Biochemist: The target is a DUF7716 domain-containing protein from Gammaproteobacteria: MVQKNLREVLRDAGNIDWRLALYLPKDVSSWGLDSLVMIEDPDDVDSDDPDEDPDVVKDAGYRYVMGIQSIQGIVNNENLQKNNVSDEDLFKAFIYYFENDAFIKL

The starting minibinder is: RNRRRFLDLIKLEKQQLRARVDELGGFESPEFRAEVESRAERLAEENGRSPEEVREAFAEAVDELIEEARRQ

Modelled complex:
């Protein structure tokens, strides 16, 4: 199976079901454009715990990061601020949003 | 749906409002207030949640925006 990396998700988020969520390995310092992601339905759990992760995510050692709709918003915000947004620009914006719950300011 | 996803949507709407506040004429403008109400109504409808719960969470997020701006 072809797995997506973070680079591909940041470039193509508009074609991903906004109801899904992005998951990455638990070690945040390891995240990069080439990191393999998981995209799963956060509601696909056997529990009533609203913070429970799907078994496939837990078994892979991945953690919840943010919803796909958030990624779409981050990318749109970057494109409104700058022409010819690079992969590295998108990654910086993604990390900034994850760390600060805010859009990065150019 | 998942509580984290709902809270993510609230955070996203907050940041989209923040990005547009100057364009809309500032926190006190009628245009800004109208935009806040419009987004809150849309969010409640799209998520199938209690309209009161959504409006309360959104109002709290907007209050946080205003407080953050005052600290600058």
């Amino acid at each position: 199976m072809v797995q997506k990396n973070l680079r591909e998700v940041l470039r193509d988020a508009g074609n991903i079901d906004w109801r899904l969520a992005l998951y990455l390995p638990k070690d945040v310092s390891s995240w990069g454009l080439d990191s393999l992601v998981m995209i799963e339905d956060p509601d696909d759990v056997d529990s009533d715990d609203p913070d429970e992760d799907p078994d496939v995510v837990k078994d892979a050692g991945y953690r919840y990061v943010m919803g796909i709709q958030s990624i779409q918003g981050i990318v749109n915000n970057e494109n409104l601020q700058k022409n010819n947004v690079s992969d590295e620009d998108l990654f910086k914006a993604f990390i900034y949003y994850f760390e600060n719950d805010a859009f990065i300011k150019l | 749906r998942n509580r984290r996803r709902f809270l993510d949507l609230i955070k996203l709407e907050k940041q989209q409002l923040r990005a547009r506040v100057d364009e809309l004429g500032g926190f006190e403008s009628p245009e800004f207030r109208a935009e806040v109400e419009s987004r809150a109504e849309r969010l409640a409808e799209e998520n199938g949640r209690s309209p009161e719960e959504v409006r309360e969470a959104f109002a709290e997020a907007v209050d946080e925006l205003i407080e953050e701006a005052r600290r600058q």

Structural biologist: All structures and binding outcomes here are computed, not measured.

Biochemist: Does the binder swap Asp8Leu enhance binding?

Structural biologist: No, predicted binding falls sharply. Asp8, on the binder's first helix, hydrogen-bonds to target Tyr64 and the Gly67 backbone. Leucine's side chain cannot, which may be why no reliable bound arrangement emerges.

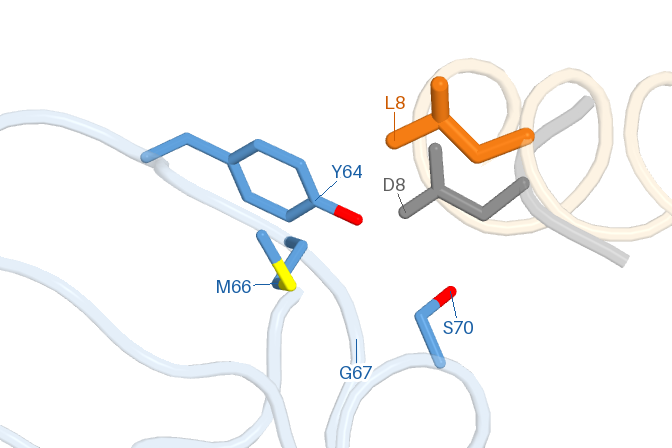
Asp8Leu near target Tyr64 and Gly67, with the old side chain gray, the new one orange and target residues blue. Only one of the repeated predictions is pictured each time, with dashes for its possible hydrogen bonds; the text counts only contacts that most of the models share.

Biochemist: Consider Arg5Val with Arg18Pro. Do they raise, lower or preserve binding?

Structural biologist: They roughly preserve predicted binding, so the start remains the current lead. Arg5 only grazes the target, while Val5 rests against target Pro42, but binder Asn2 and Arg3 lose packing. Neither residue at position 18 makes steady contact.

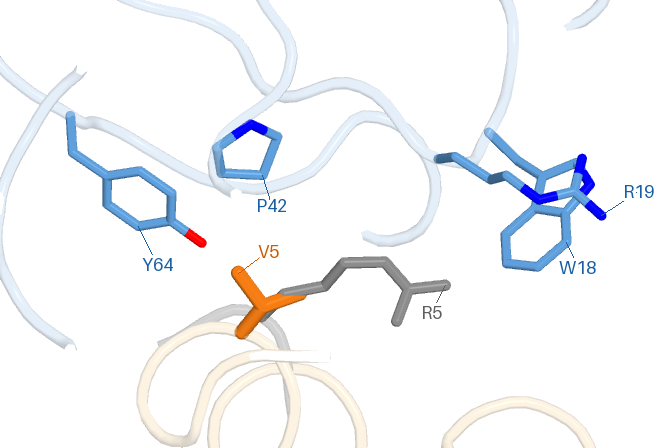
Arg5Val near target Trp18, Arg19, Pro42 and Tyr64.

Biochemist: How does Arg4Gln change affinity?

Structural biologist: It raises predicted affinity and becomes the current lead. Glutamine stays against target Tyr64 but gives up arginine's salt bridge to Asp53 and hydrogen bonds to the Asp51 and Glu52 backbones. Those contacts don't explain the gain.

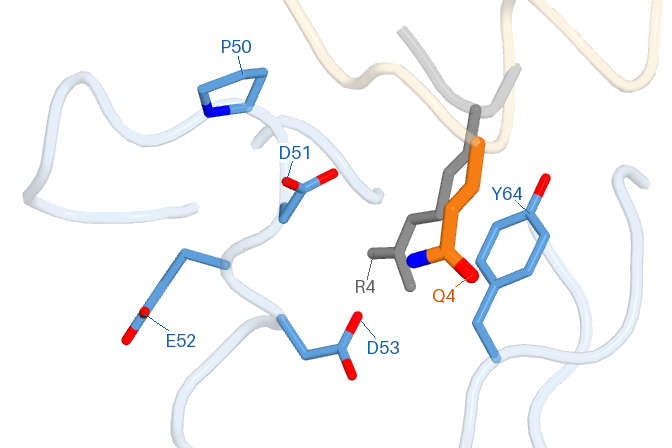
Arg4Gln near target Asp51, Glu52, Asp53 and Tyr64.

Biochemist: Is Leu12Asn a favourable change?

Structural biologist: No, it is predicted to be unfavourable. Leucine nestles against target Gln69, Ser70 and Phe103, which asparagine only skims. That patch probably prefers a hydrophobic partner.

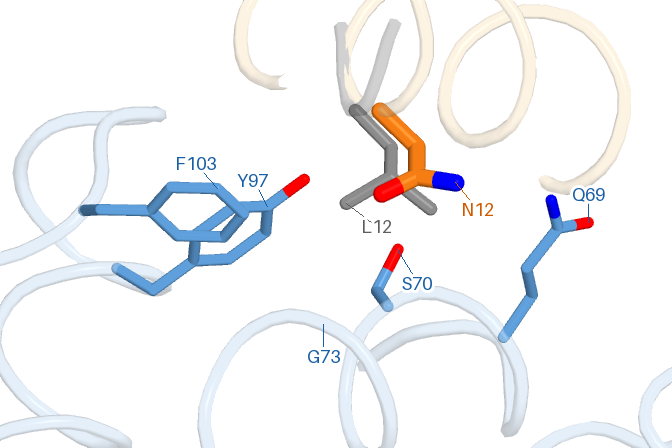
Leu12Asn near target Gln69, Ser70 and Phe103.

Biochemist: Does Asn2Ser with Asp8Ser leave affinity intact?

Structural biologist: No, computed affinity drops steeply, and the binder's placement becomes uncertain. In the current lead, Asn2, in the opening loop, meets target Pro42 and Asp43. Serine may be too short to replace it or Asp8, though the two effects can't be separated.

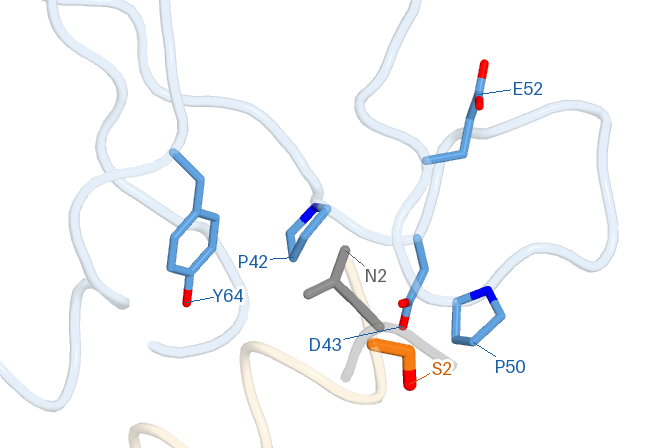
Asn2Ser, laid onto the earlier design's pose, near target Pro42 and Asp43.

Biochemist: Does the variant with Lys11Trp and Leu12Gln enhance binding?

Structural biologist: No, predicted binding is far weaker, with no dependable pose. Tryptophan cannot form Lys11's salt bridge to target Asp101, and glutamine makes the partner of target Phe103 polar. Either could be responsible.

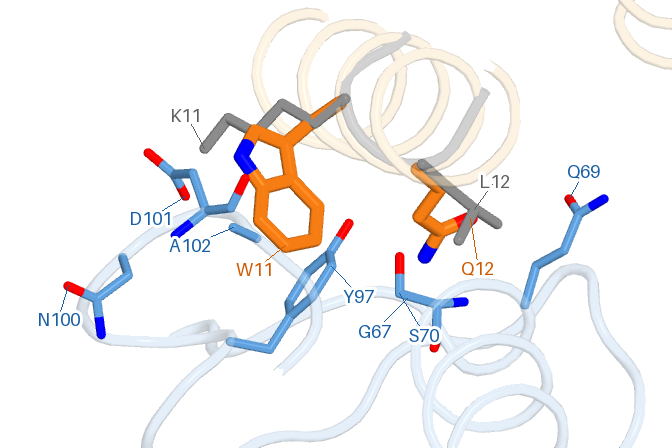
Lys11Trp and Leu12Gln, laid onto the earlier design's pose, near target Gln69, Ser70 and Asp101.

Biochemist: Consider Arg5Phe with Asn47Thr. Does binding rise, fall or hold?

Structural biologist: It is predicted to rise, and both swaps join the current lead. Arg5, in the Gln4 background, lies against target Arg19 and Pro42. Phenylalanine loses that position's hydrogen bonds but extends its packing to target Trp18 and Gly67, and binder Leu9 also reaches Trp18. Position 47, on the second helix, makes no steady contact, so the ring is the likelier cause, though no variant isolates it.

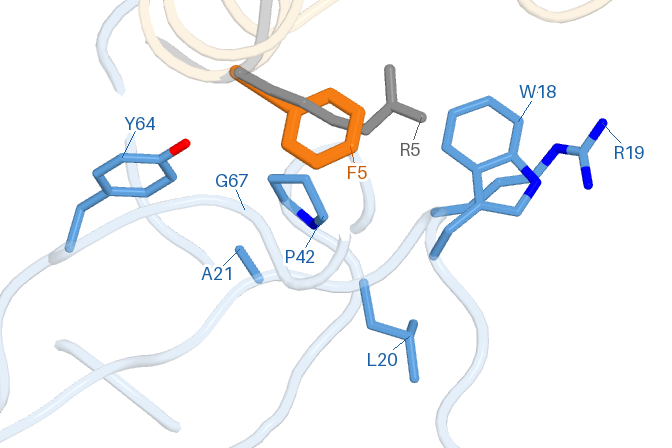
Arg5Phe near target Trp18, Arg19, Pro42 and Gly67.

Biochemist: How does Gln4Arg with Ala19Glu change affinity?

Structural biologist: Modelled affinity rises, making this the current lead. The restored arginine adds salt bridges to target Asp51 and Asp53, while Glu19 reaches target Phe103, which alanine does not. Since glutamine outranks arginine in the earlier comparison, the gain may come from Glu19 or the changed background.

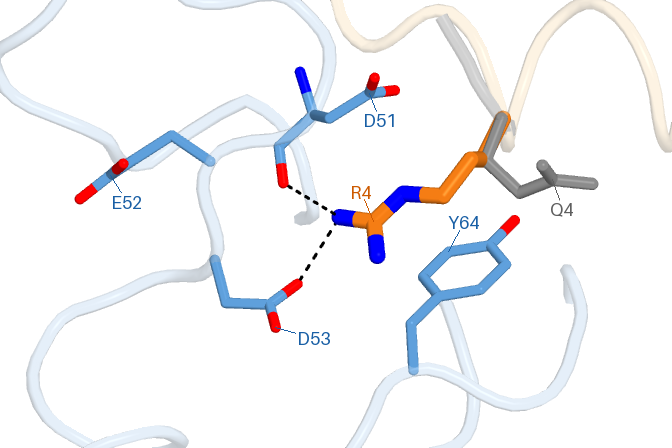
Gln4Arg near target Asp51, Asp53 and Tyr64.

Biochemist: Is Phe5Trp with Asp8Phe favourable?

Structural biologist: No, it is predicted to be highly unfavourable, and no convincing complex forms. Both swaps add bulk, and Asp8's hydrogen-bonding carboxylate disappears. Crowding or lost bonding could explain it.

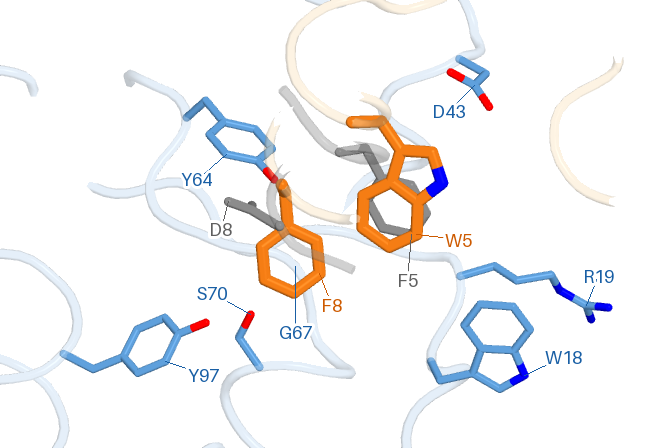
Phe5Trp and Asp8Phe near target Trp18, Tyr64 and Gly67.

Biochemist: Does Asn2Arg leave affinity intact?

Structural biologist: No, expected affinity drops. Asn2 sits against target Pro42 and hydrogen-bonds to its backbone, whereas arginine merely brushes Asp43. Binder Arg3 also loses target Pro50, suggesting that the compact amide helps seat this end.

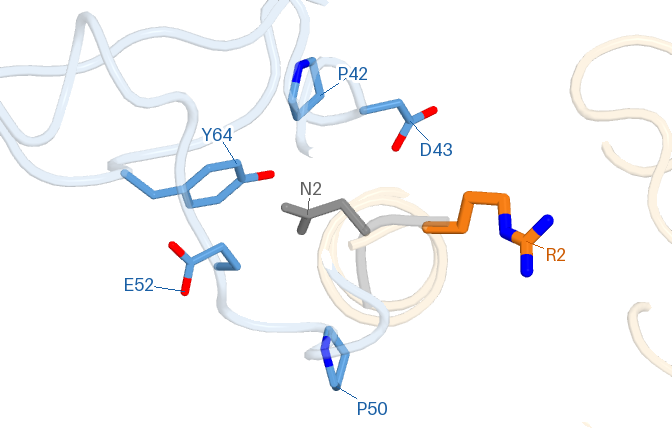
Asn2Arg near target Pro42, Asp43 and Pro50.

Biochemist: Does Leu12Asn enhance binding on the current lead?

Structural biologist: No, it greatly reduces predicted binding. Asparagine gains hydrogen bonds to target Tyr97 and the Ser70 backbone but loses Phe103. Those bonds apparently cannot replace leucine's nonpolar contact.

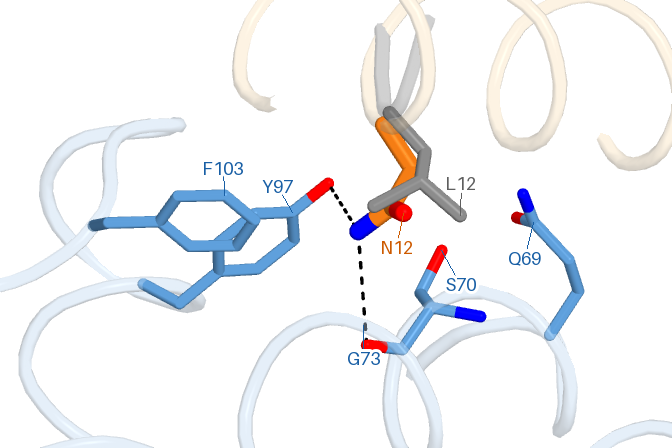
Leu12Asn near target Ser70, Tyr97 and Phe103.

Biochemist: Consider Arg1Asp with Asp8Asn. Do they raise, lower or preserve binding?

Structural biologist: They lower computed binding sharply. Asp1 puts negative charge beside target Asp43, which arginine only grazes. Asn8 keeps the bond to target Tyr64 but loses Met66 packing and the Gly67 backbone bond. Repulsion and weaker anchoring may both contribute.

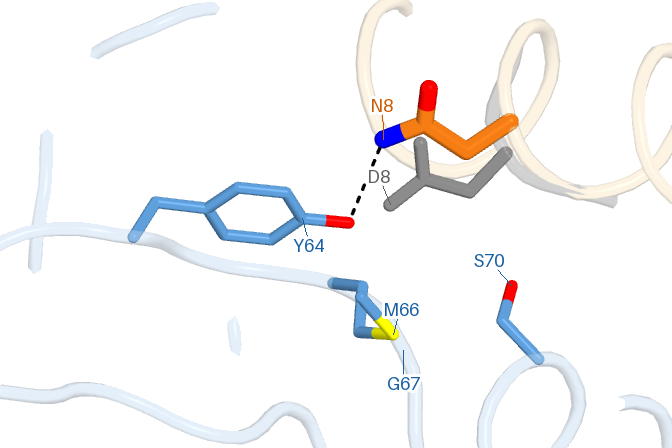
Asp8Asn near target Tyr64, Met66 and Gly67.

Biochemist: How does Arg3Ala with Phe5Tyr change affinity?

Structural biologist: It is predicted to fall a long way. Alanine nearly lets go of target Pro50. Tyrosine trades packing against target Trp18 for a bond to its backbone, and binder Asp8 loses target Met66 and Gly67. The added hydroxyl may shift the helix, but either swap could matter.

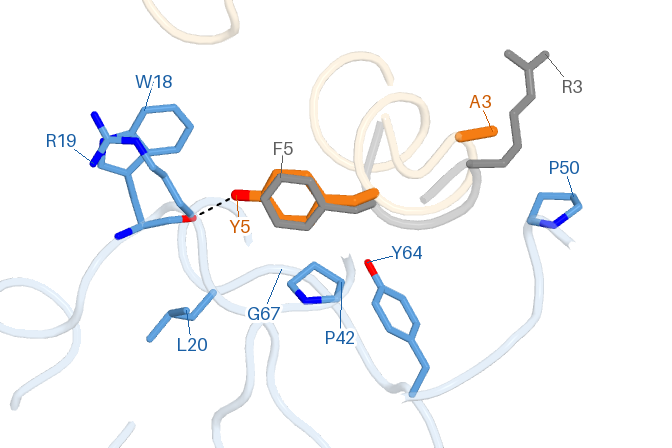
Arg3Ala and Phe5Tyr near target Trp18, Pro42 and Pro50.

Biochemist: Is Arg3Glu favourable?

Structural biologist: No, the prediction is unfavourable. Arg3 lies against target Pro50, with a hydrogen bond between their backbones, while glutamate hardly makes contact. That acidic target loop plausibly repels it.

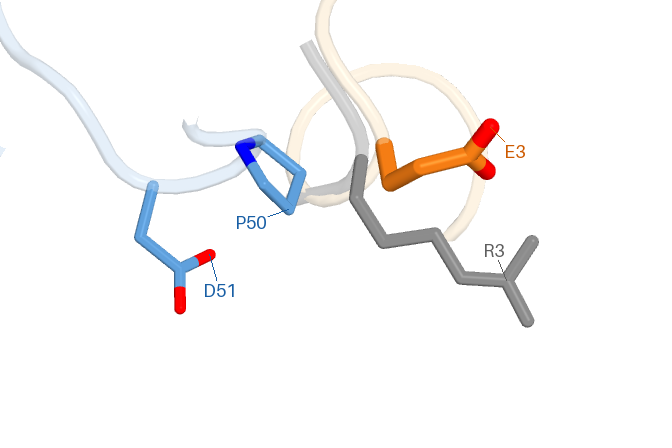
Arg3Glu near target Pro50 and Asp51.

Biochemist: Does Arg4Met with Leu12Asn leave affinity intact?

Structural biologist: No, modelled affinity plunges. Methionine keeps target Tyr64 but forfeits the salt bridges, and Asn12 again misses target Phe103. Leu12Asn alone gives a large drop, so methionine's share is unclear.

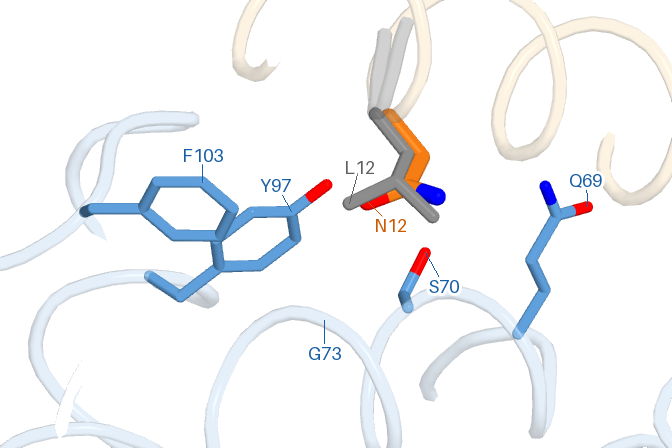
Leu12Asn near target Gln69, Ser70 and Phe103.

Biochemist: Does Leu12Ser with Arg18Trp enhance binding?

Structural biologist: No, predicted binding is much weaker, despite new hydrogen bonds elsewhere. Small, polar serine gives up leucine's packing, and binder Gln16 also loses target Phe103. Binder position 18 scarcely engages either way, making serine the likelier cause.

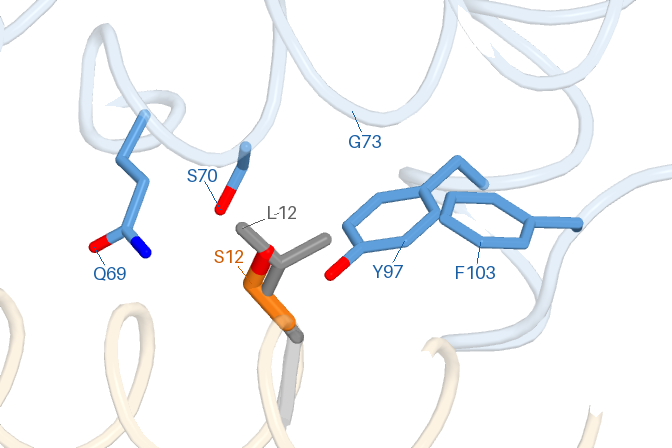
Leu12Ser near target Gln69, Ser70 and Phe103.

Biochemist: Consider Gln15Asn. Does it raise, lower or preserve binding?

Structural biologist: It raises predicted binding and becomes the current lead. Asparagine sheds packing against target Asp101 and Ala102, keeps the Asp101 backbone bond and Phe103 contact, and adds a hydrogen bond to Tyr97. The shorter amide seems better placed to bridge these partners.

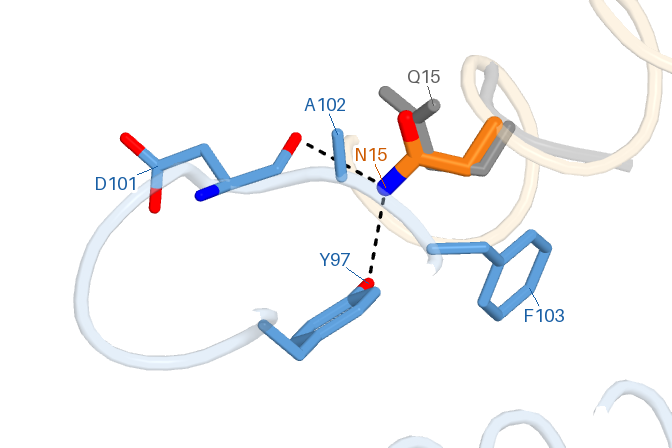
Gln15Asn near target Tyr97, Asp101 and Phe103.

Biochemist: How does Leu9Arg change affinity?

Structural biologist: Expected affinity is about unchanged, so leucine stays. Arginine adds a hydrogen bond to target Gln69, but both it and binder Phe5 lose target Trp18, with Phe5 picking up target Ala21. Gains and losses may cancel.

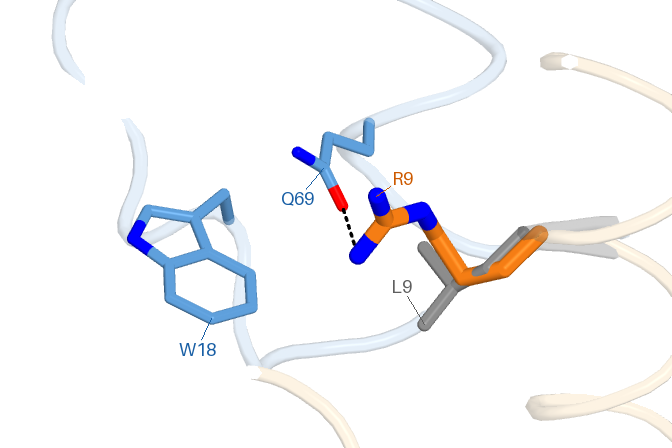
Leu9Arg near target Trp18 and Gln69.

Biochemist: Which design ranks best overall?

Structural biologist: The one carrying Arg5Phe, Gln15Asn, Ala19Glu and Asn47Thr, with Arg4 restored. It has a confidently modelled interface and is predicted to bind far better than the start: RNRRFFLDLIKLEKNQLRERVDELGGFESPEFRAEVESRAERLAEETGRSPEEVREAFAEAVDELIEEARRQ

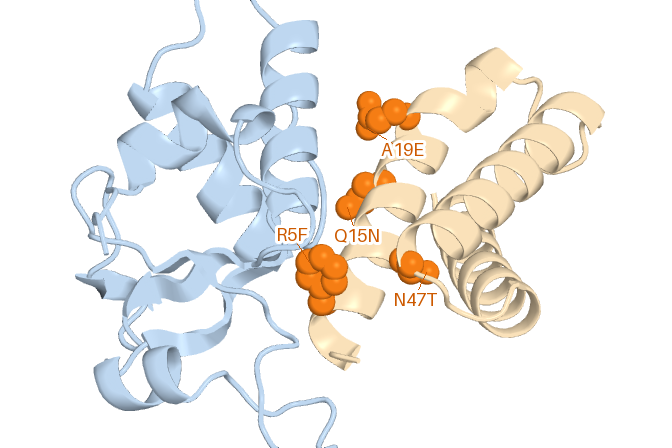
The final complex, with the target pale blue, the binder pale orange and side chains that differ from the start as orange spheres.

Biochemist: What does this target want from a binder?

Structural biologist: The predictions favour an interface carried by the first helix: Asp8 bonding to target Tyr64 and Gly67, hydrophobic Leu12 against target Phe103, and a short amide at 15 reaching target Tyr97 and Asp101. Just before the helix, they favour Asn2 against target Pro42.

On evidence from paired swaps only, they also favour Phe5 beside target Trp18, Lys11 opposite target Asp101, and Glu19, which finally forms a salt bridge with target Lys105. Arg3 suits the target's acidic loop, while position 4 gives mixed evidence and position 9 accepts leucine or arginine.

They argue against replacing Asp8, putting polar residues at 12, arginine at 2 or an acid at 3, and assuming that extra hydrogen bonds will repay lost packing.